Student: The target is a NIPSNAP protein from Zunongwangia, possibly just one domain of it.

Its sequence: MRNLSITFAIIFSFLCFSLHAQEESEEMKPTKLDNPEWYYVSKIKFKSGHYNRAKEILNDFYFKASKAYGGQLPKMILRSFTGSYDMMIVWEMKEGLTEFEWETSPDDIAFYTELIKLTGSKEEADKIIKEFQELIDTSDGQLALNFKLE

The starting 64-residue minibinder: MRRYFDKDFKESAREMRSLLKEARKNGLSESEVTALVAAGFSSAKNMKEGIRKARKLIKEMIKQ

Co-folded model of the target and the binder:
Amino acid sequence: MRNLSITFAIIFSFLCFSLHAQEESEEMKPTKLDNPEWYYVSKIKFKSGHYNRAKEILNDFYFKASKAYGGQLPKMILRSFTGSYDMMIVWEMKEGLTEFEWETSPDDIAFYTELIKLTGSKEEADKIIKEFQELIDTSDGQLALNFKLE
Amino acid sequence: MRRYFDKDFKESAREMRSLLKEARKNGLSESEVTALVAAGFSSAKNMKEGIRKARKLIKEMIKQ
């Protein structure tokens, strides 16, 4: 099933089609994307004055629930002091692009189940989720690859 | 659980899922899809534009 010739052609085509494509000198060797590391980045601007409450919900509810079932935590969470966003949440996509294929993932279900336990009821869990969403002014997703630079 | 963190993930995931299923249905390999998605997103300013460009490249590949 896997075709290495197609893989090399695809990788080389990607490099040629990029806006920053290398001038494809005849001396360049093709570079294969071995084990591509896909990332999804949630970039969030919170409504004025709401950053601290958002942080509390993440610490006291979201990540506490995730830890309770051994769920994936973000690779990193960055507070952005400049630019258009207050917070950047970096997720490693361990299953690559196929992680987008879940309509509702097992992780979604496990998280919600533990949030219900933590808050005492479905109604209270839903209130926490709604509150967090209402603290968001704008958000933007970003798809990224981690490239090794050496 | 990413759907609980931002307003964009659920819609982006739905659009990506549709694109990936179309590619697989038409016999594109995981390697081909990875490259076409990367190519589509390389000049995109956001998820919506990246998805649109990736889908166009996938449709063109399917015609071949």
């Amino acid at each position: 099933m896997r075709n290495l010739s197609i893989t090399f052609a695809i990788i080389f085509s990607f490099l040629c089609f990029s806006l920053h494509a290398q001038e494809e000198s005849e001396e360049m060797k093709p570079t294969k994307l071995d084990n591509p590391e896909w990332y999804y980045v949630s970039k969030i601007k919170f409504k004025s004055g709401h950053y601290n409450r958002a942080k509390e919900i993440l610490n006291d509810f979201y990540f506490k629930a995730s830890k309770a079932y051994g769920g994936q935590l973000p690779k990193m969470i960055l507070r952005s002091f400049t630019g258009s966003y207050d917070m950047m949440i970096v997720w490693e996509m361990k299953e690559g692009l196929t992680e987008f294929e879940w309509e509702t993932s097992p992780d979604d279900i496990a998280f919600y189940t533990e949030l219900i336990k933590l808050t005492g009821s479905k109604e209270e869990a839903d209130k926490i989720i709604k509150e967090f969403q209402e603290l968001i002014d704008t958000s933007d997703g970003q798809l990224a690859l981690n490239f090794k630079l050496e | 659980m990413r759907r609980y963190f931002d307003k964009d993930f659920k819609e982006s995931a739905r659009e990506m899922r549709s694109l990936l299923k179309e590619a697989r249905k038409n016999g594109l390999s995981e390697s081909e899809v990875t490259a076409l998605v990367a190519a589509g997103f390389s000049s995109a300013k956001n998820m919506k534009e990246g998805i649109r460009k990736a889908r166009k490249l996938i449709k063109e590949m399917i015609k071949q």

What is the site like?

Tutor: Target helices supply aromatic and acidic residues, including Tyr62, Phe111 and Asp108, beside strands bearing Tyr40 and Trp91. The binder meets them with an N-terminal loop and three helices. All structures and binding effects here are computed, not measured.

Student: In what direction, if any, would D6N with L20I move binding?

Tutor: Predicted binding stays put. In the binder's loop, Asn6 hydrogen-bonds to target Ser139, replacing Asp6's bonds to Tyr40 and Ser42. In its first helix, Ile20 keeps leucine's contact with target Leu97 and adds Glu101. Neither substitution is kept.

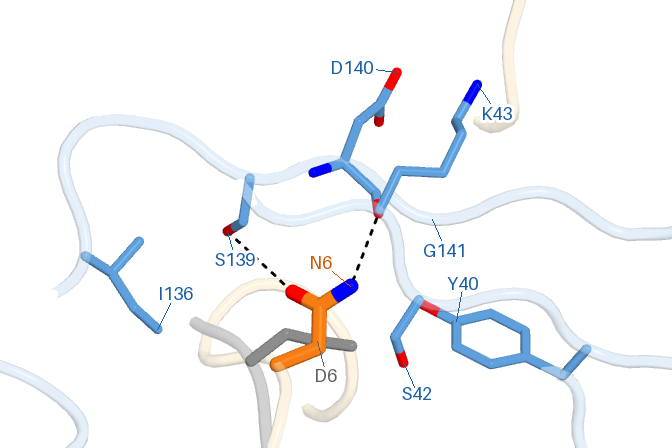
D6N near target Tyr40, Ser42 and Ser139, with the old side chain gray, the new one orange and target residues blue. Only one of the repeated predictions is pictured each time, with dashes for its possible hydrogen bonds; the text follows the consensus of the predictions, so the two can differ.

Student: Tell me plainly whether Y4W helps or harms.

Tutor: Neither, in the prediction. Like tyrosine, this loop tryptophan lies against target Tyr62, Phe111 and Ile129, though it loses Asp108. Either ring seems to suit these greasy neighbours. Tyr4 stays.

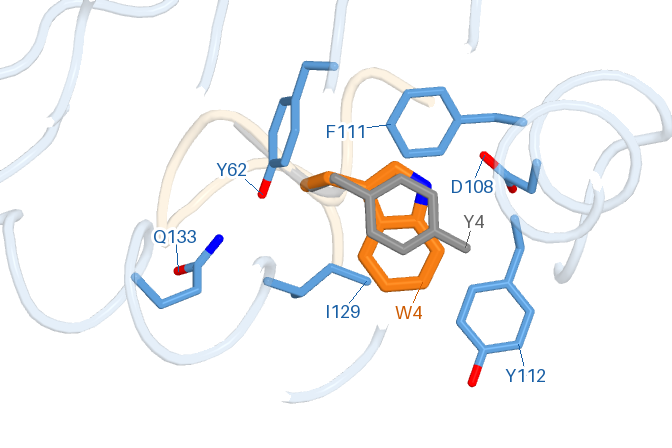
Y4W among target Tyr62, Asp108, Phe111 and Ile129.

Student: Is Y4R with D6G likely to be harmful?

Tutor: Yes, likely harmful. Binder Arg4 leaves tyrosine's pocket and only grazes target Gln72 and Trp91, while Gly6 has no side chain to bond with Tyr40 and Ser42. Either loss could unsettle the loop, and the mutant is dropped.

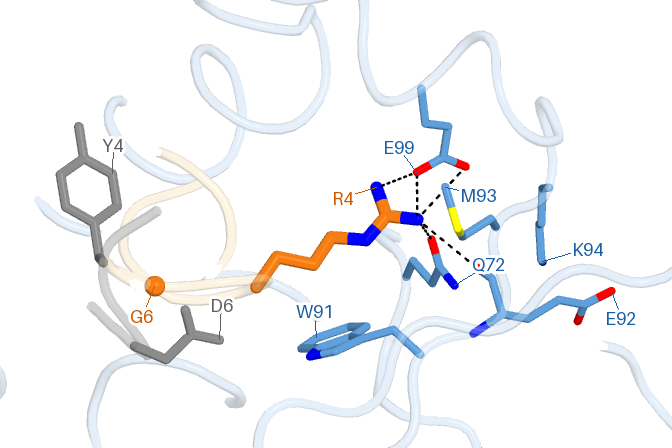
Y4R and D6G with target Gln72 and Trp91, the old binder overlaid on the new pose.

Student: If we introduce S12Y and S31D, should we expect improvement?

Tutor: Yes, improvement is expected. Neither binder serine has a lasting contact. Tyr12, in the first helix, reaches target Tyr40 and Gly141 and hydrogen-bonds to Asp140. Asp31, in the second, forms a salt bridge with target Lys32. Either could contribute, and both enter the working design.

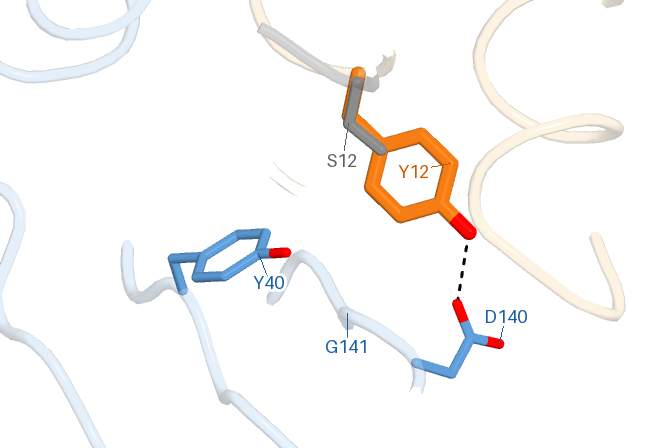
S12Y beside target Tyr40, Asp140 and Gly141.

Student: Which way would R17E with R24L move binding?

Tutor: Sharply downward, by prediction. These first-helix arginines form salt bridges, Arg17 with target Glu103 and Arg24 with Glu101. Both bridges vanish, as does a bond to target Trp102's backbone. Glu17 also brings negative charge to an acidic patch, probably compounding the loss. The arginines stay.

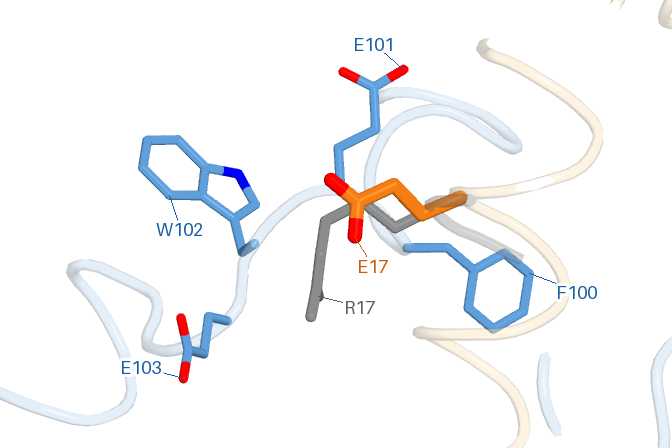
R17E near target Glu101, Trp102 and Glu103.

Student: Does E32L with M47R help or harm?

Tutor: Neither, as modelled. In the binder's second helix, Glu32 only brushes target Pro30, and leucine makes no lasting contact. In the third, Arg47 gives up methionine's contacts with target Gly141, Gln142 and Leu143, which may therefore be dispensable. The working design stands.

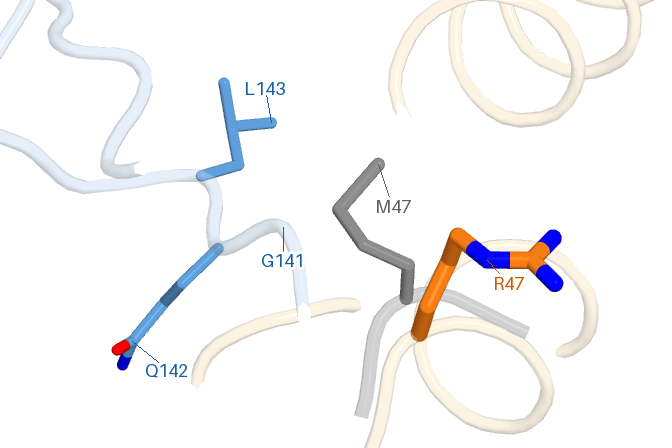
M47R beside target Gly141, Gln142 and Leu143.

Student: Is Y12R with V37A likely to hurt?

Tutor: Yes, likely very harmful. Binder Arg12 holds none of tyrosine's partners. In the second helix, Val37 rests against target Trp38 and Leu97, whereas the smaller alanine scarcely reaches Leu97. Lost nonpolar surface at either position could explain it, and neither substitution is kept.

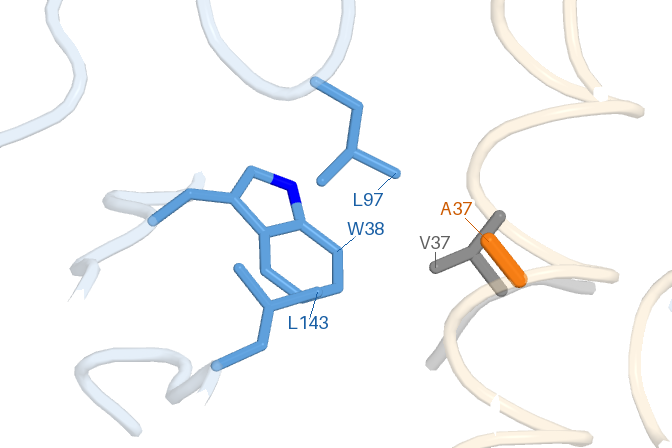
V37A near target Trp38 and Leu97.

Student: With L20I and F41Y, should the binder improve?

Tutor: No, expect a decline. Binder Ile20 keeps target Leu97 but loses Glu101. Tyr41, in the second helix, meets target Leu143 just as phenylalanine does. Its hydroxyl may suit that nonpolar neighbour poorly, but the contacts don't settle the cause. The mutant is dropped.

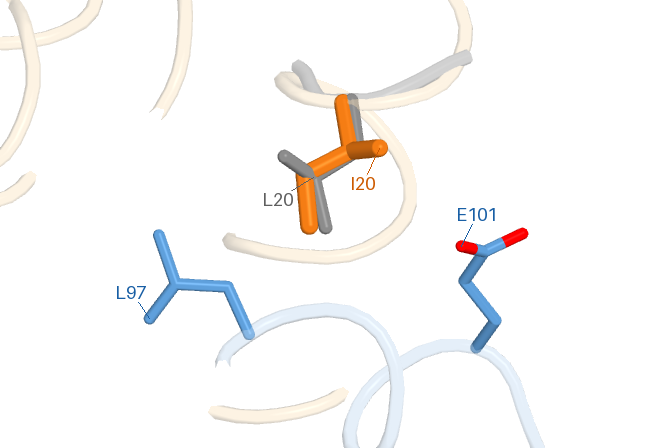
L20I beside target Leu97 and Glu101.

Student: In what direction would F5L move binding?

Tutor: Upward, the prediction says. This loop leucine keeps target Leu58, Tyr62, Ile89 and Trp91, trades Phe63 for Phe132, and gains a backbone hydrogen bond to Gln133. A smaller hydrophobic side chain may let the loop settle better. Leu5 joins the working design.

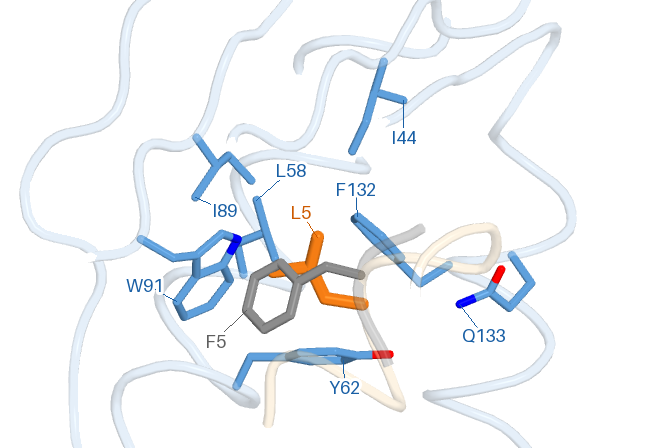
F5L among target Leu58, Tyr62, Ile89, Trp91 and Phe132.

Student: Plainly, does E32K help or harm?

Tutor: Neither, by prediction. Reversing this second-helix charge loses only a contact with target Pro30, suggesting a peripheral position. Glu32 stays.

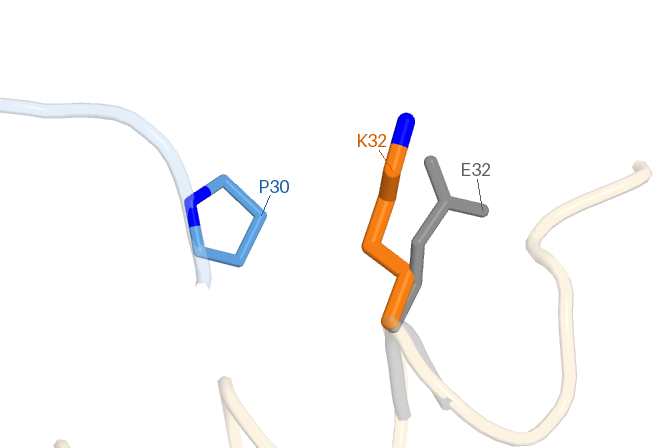
E32K near target Pro30.

Student: Is D8K with A38I likely to be harmful?

Tutor: No, likely beneficial. In the binder's first helix, Asp8 sits near the like charge of target Asp140. Lysine removes that repulsion and still touches Ser139 and Asp140, though without aspartate's hydrogen bonds. In the second helix, Ile38 extends alanine's contact with target Trp38 to Leu33 and Leu145, while binder Thr34 loses contacts. Charge relief, fuller packing or both may be responsible, and the working design takes both substitutions.

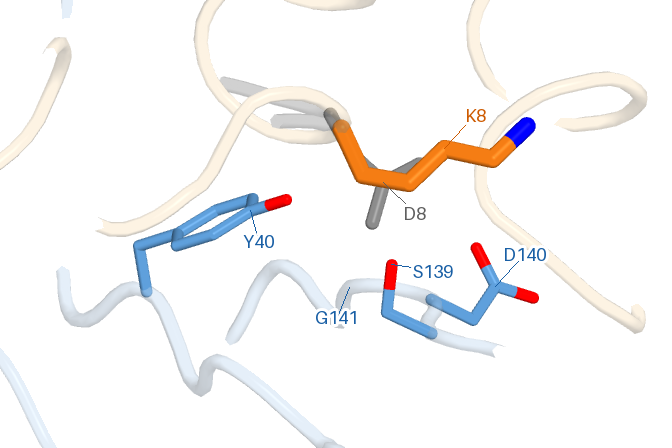
D8K beside target Ser139 and Asp140.

Student: If we introduce M1R and Y12T, should we expect improvement?

Tutor: No, expect a steep decline. At the binder's tip, Arg1 gains a salt bridge with target Asp107 but abandons methionine's contacts with Tyr62, Phe63, Ser66 and Leu73. Thr12 hardly reaches target Tyr40 and loses the Asp140 bond. The new bridge apparently cannot repay these losses, so the mutant is dropped.

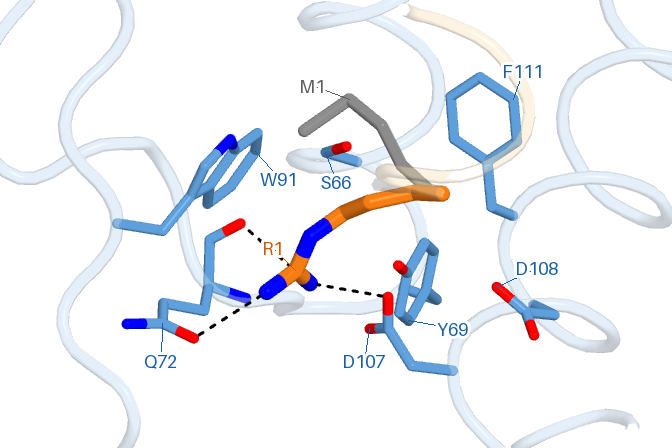
M1R near target Gln72, Trp91, Asp107 and Phe111.

Student: Where would R3V with F41Y take binding?

Tutor: Downward, as computed. In the binder's loop, Arg3 forms a salt bridge with target Asp108 and hydrogen-bonds to the backbone of Glu99, Trp102 and Glu103. Valine merely touches Asp108. That lost network is a plausible cause, but Tyr41, still against target Leu143, appears in another weaker mutant too. Neither is kept.

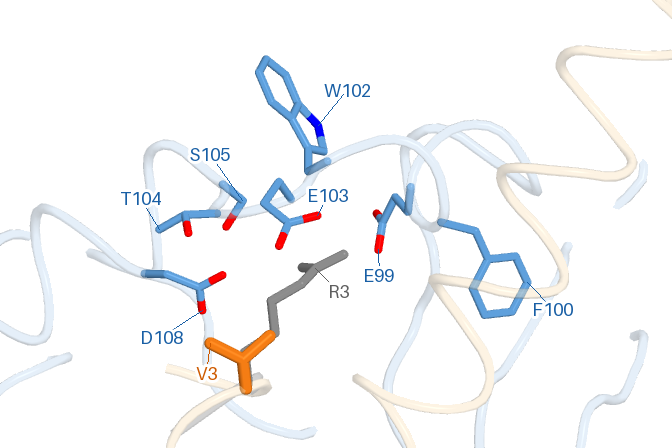
R3V near target Glu99, Trp102, Glu103 and Asp108.

Student: Does E32G help or harm?

Tutor: Neither, really, in the prediction. Here neither glutamate nor glycine holds the target, consistent with a peripheral position, although binder Ile38 loses target Leu33. The working design is unchanged.

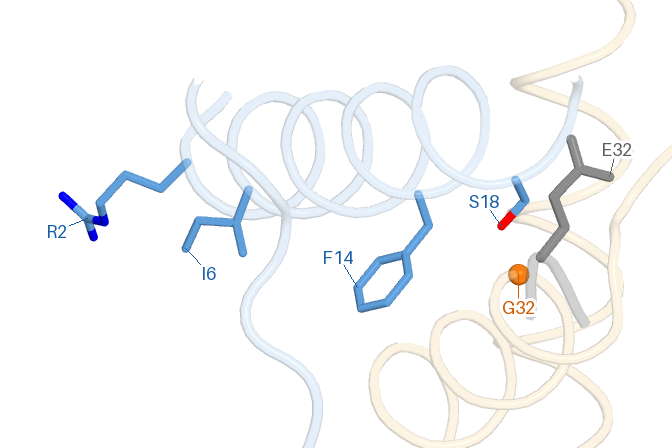
E32G with target Arg2, Ile6, Phe14 and Ser18.

Student: Is M1F with Q64M likely to do harm?

Tutor: Yes, likely harmful. Binder Phe1 keeps most of methionine's neighbours but loses target Leu73 and a backbone bond to Asp108, and binder Arg2 and Arg3 lose hydrogen bonds too. Position 64, at the C-terminus, has no lasting contact either way. The rigid ring is the likelier cause, though it isn't isolated. Neither is kept.

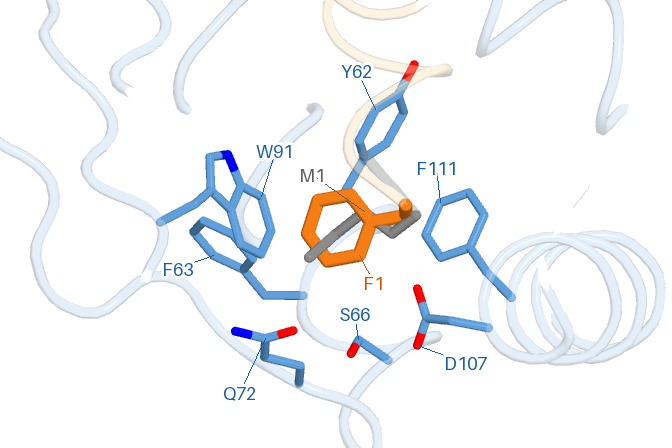
M1F among target Tyr62, Phe63, Trp91 and Phe111.

Student: Should we expect Y4R with L20Q to improve the binder?

Tutor: No, expect a decline. Binder Arg4 stays in the pocket this time, touching target Tyr62, Phe111 and Ile129 but losing Asp108 and Tyr112. Gln20 bonds to target Leu97's backbone and loses Glu101. Both put polar groups beside greasy surfaces, which may be the cost. The mutant is dropped.

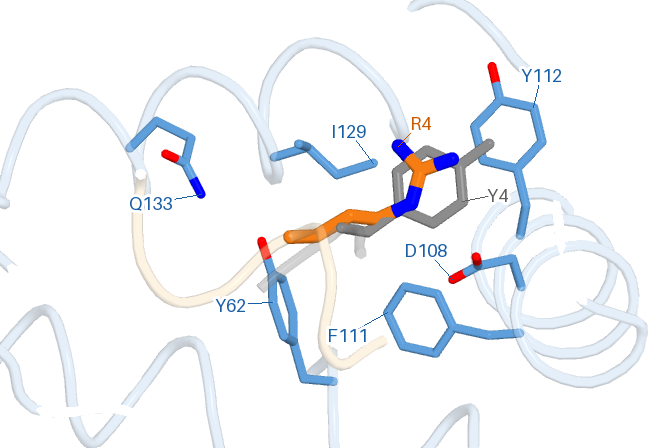
Y4R among target Tyr62, Phe111, Tyr112 and Ile129.

Student: In what direction would D6N alone move binding?

Tutor: Downward, by prediction. Binder Asp6 hydrogen-bonds to target Ser42, whereas asparagine only touches Ser139. In the earlier mutant with L20I, it finds a replacement hydrogen bond, which may explain why it is tolerated there. Asp6 stays.

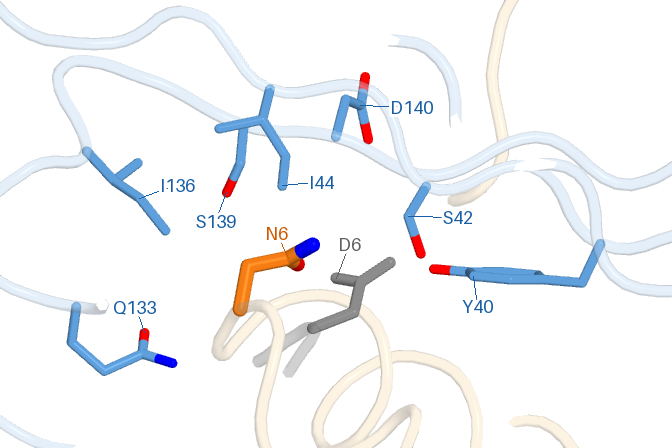
D6N near target Ser42 and Ser139.

Student: Which design is best overall?

Tutor: The working design carrying F5L, D8K, S12Y, S31D and A38I. It is predicted to bind far better than the start, with a confidently modelled interface, although Asp31's salt bridge does not persist.

Its sequence: MRRYLDKKFKEYAREMRSLLKEARKNGLSEDEVTALVIAGFSSAKNMKEGIRKARKLIKEMIKQ

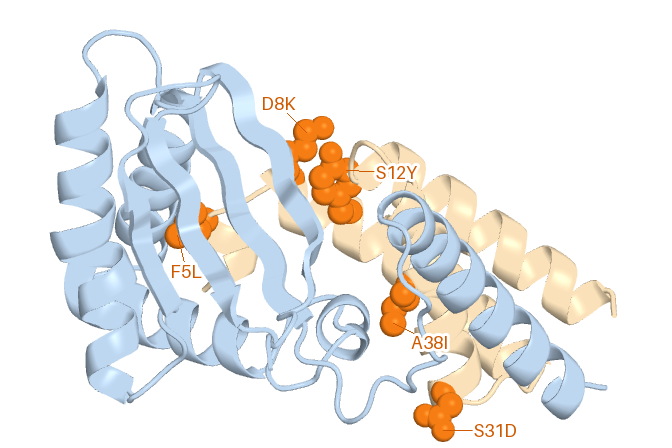
The final complex, with the target pale blue, the binder pale orange and side chains that differ from the start as orange spheres.

Student: So what does this target want from a binder?

Tutor: The predictions favor a closely fitted N-terminal loop. That means flexible Met1 among the target's aromatics, Arg3 against target Asp108, an aromatic ring at binder position 4, leucine over phenylalanine at 5, and Asp6 bonding to target Ser42.

On the helices, they favor Tyr12 against target Tyr40, Lys8 beside Asp140, and Arg17 and Arg24 facing Glu103 and Glu101. Binder Leu20, Val37, Ile38 and Phe41 supply nonpolar contact. Much of this comes from paired substitutions, so individual contributions remain uncertain.

Binder position 32 tolerates varied side chains, and 47 appears forgiving. The predictions argue against putting acids beside the target's acidic patches, shrinking side chains that cover its nonpolar surfaces, or placing arginine at binder positions 1, 4 or 12.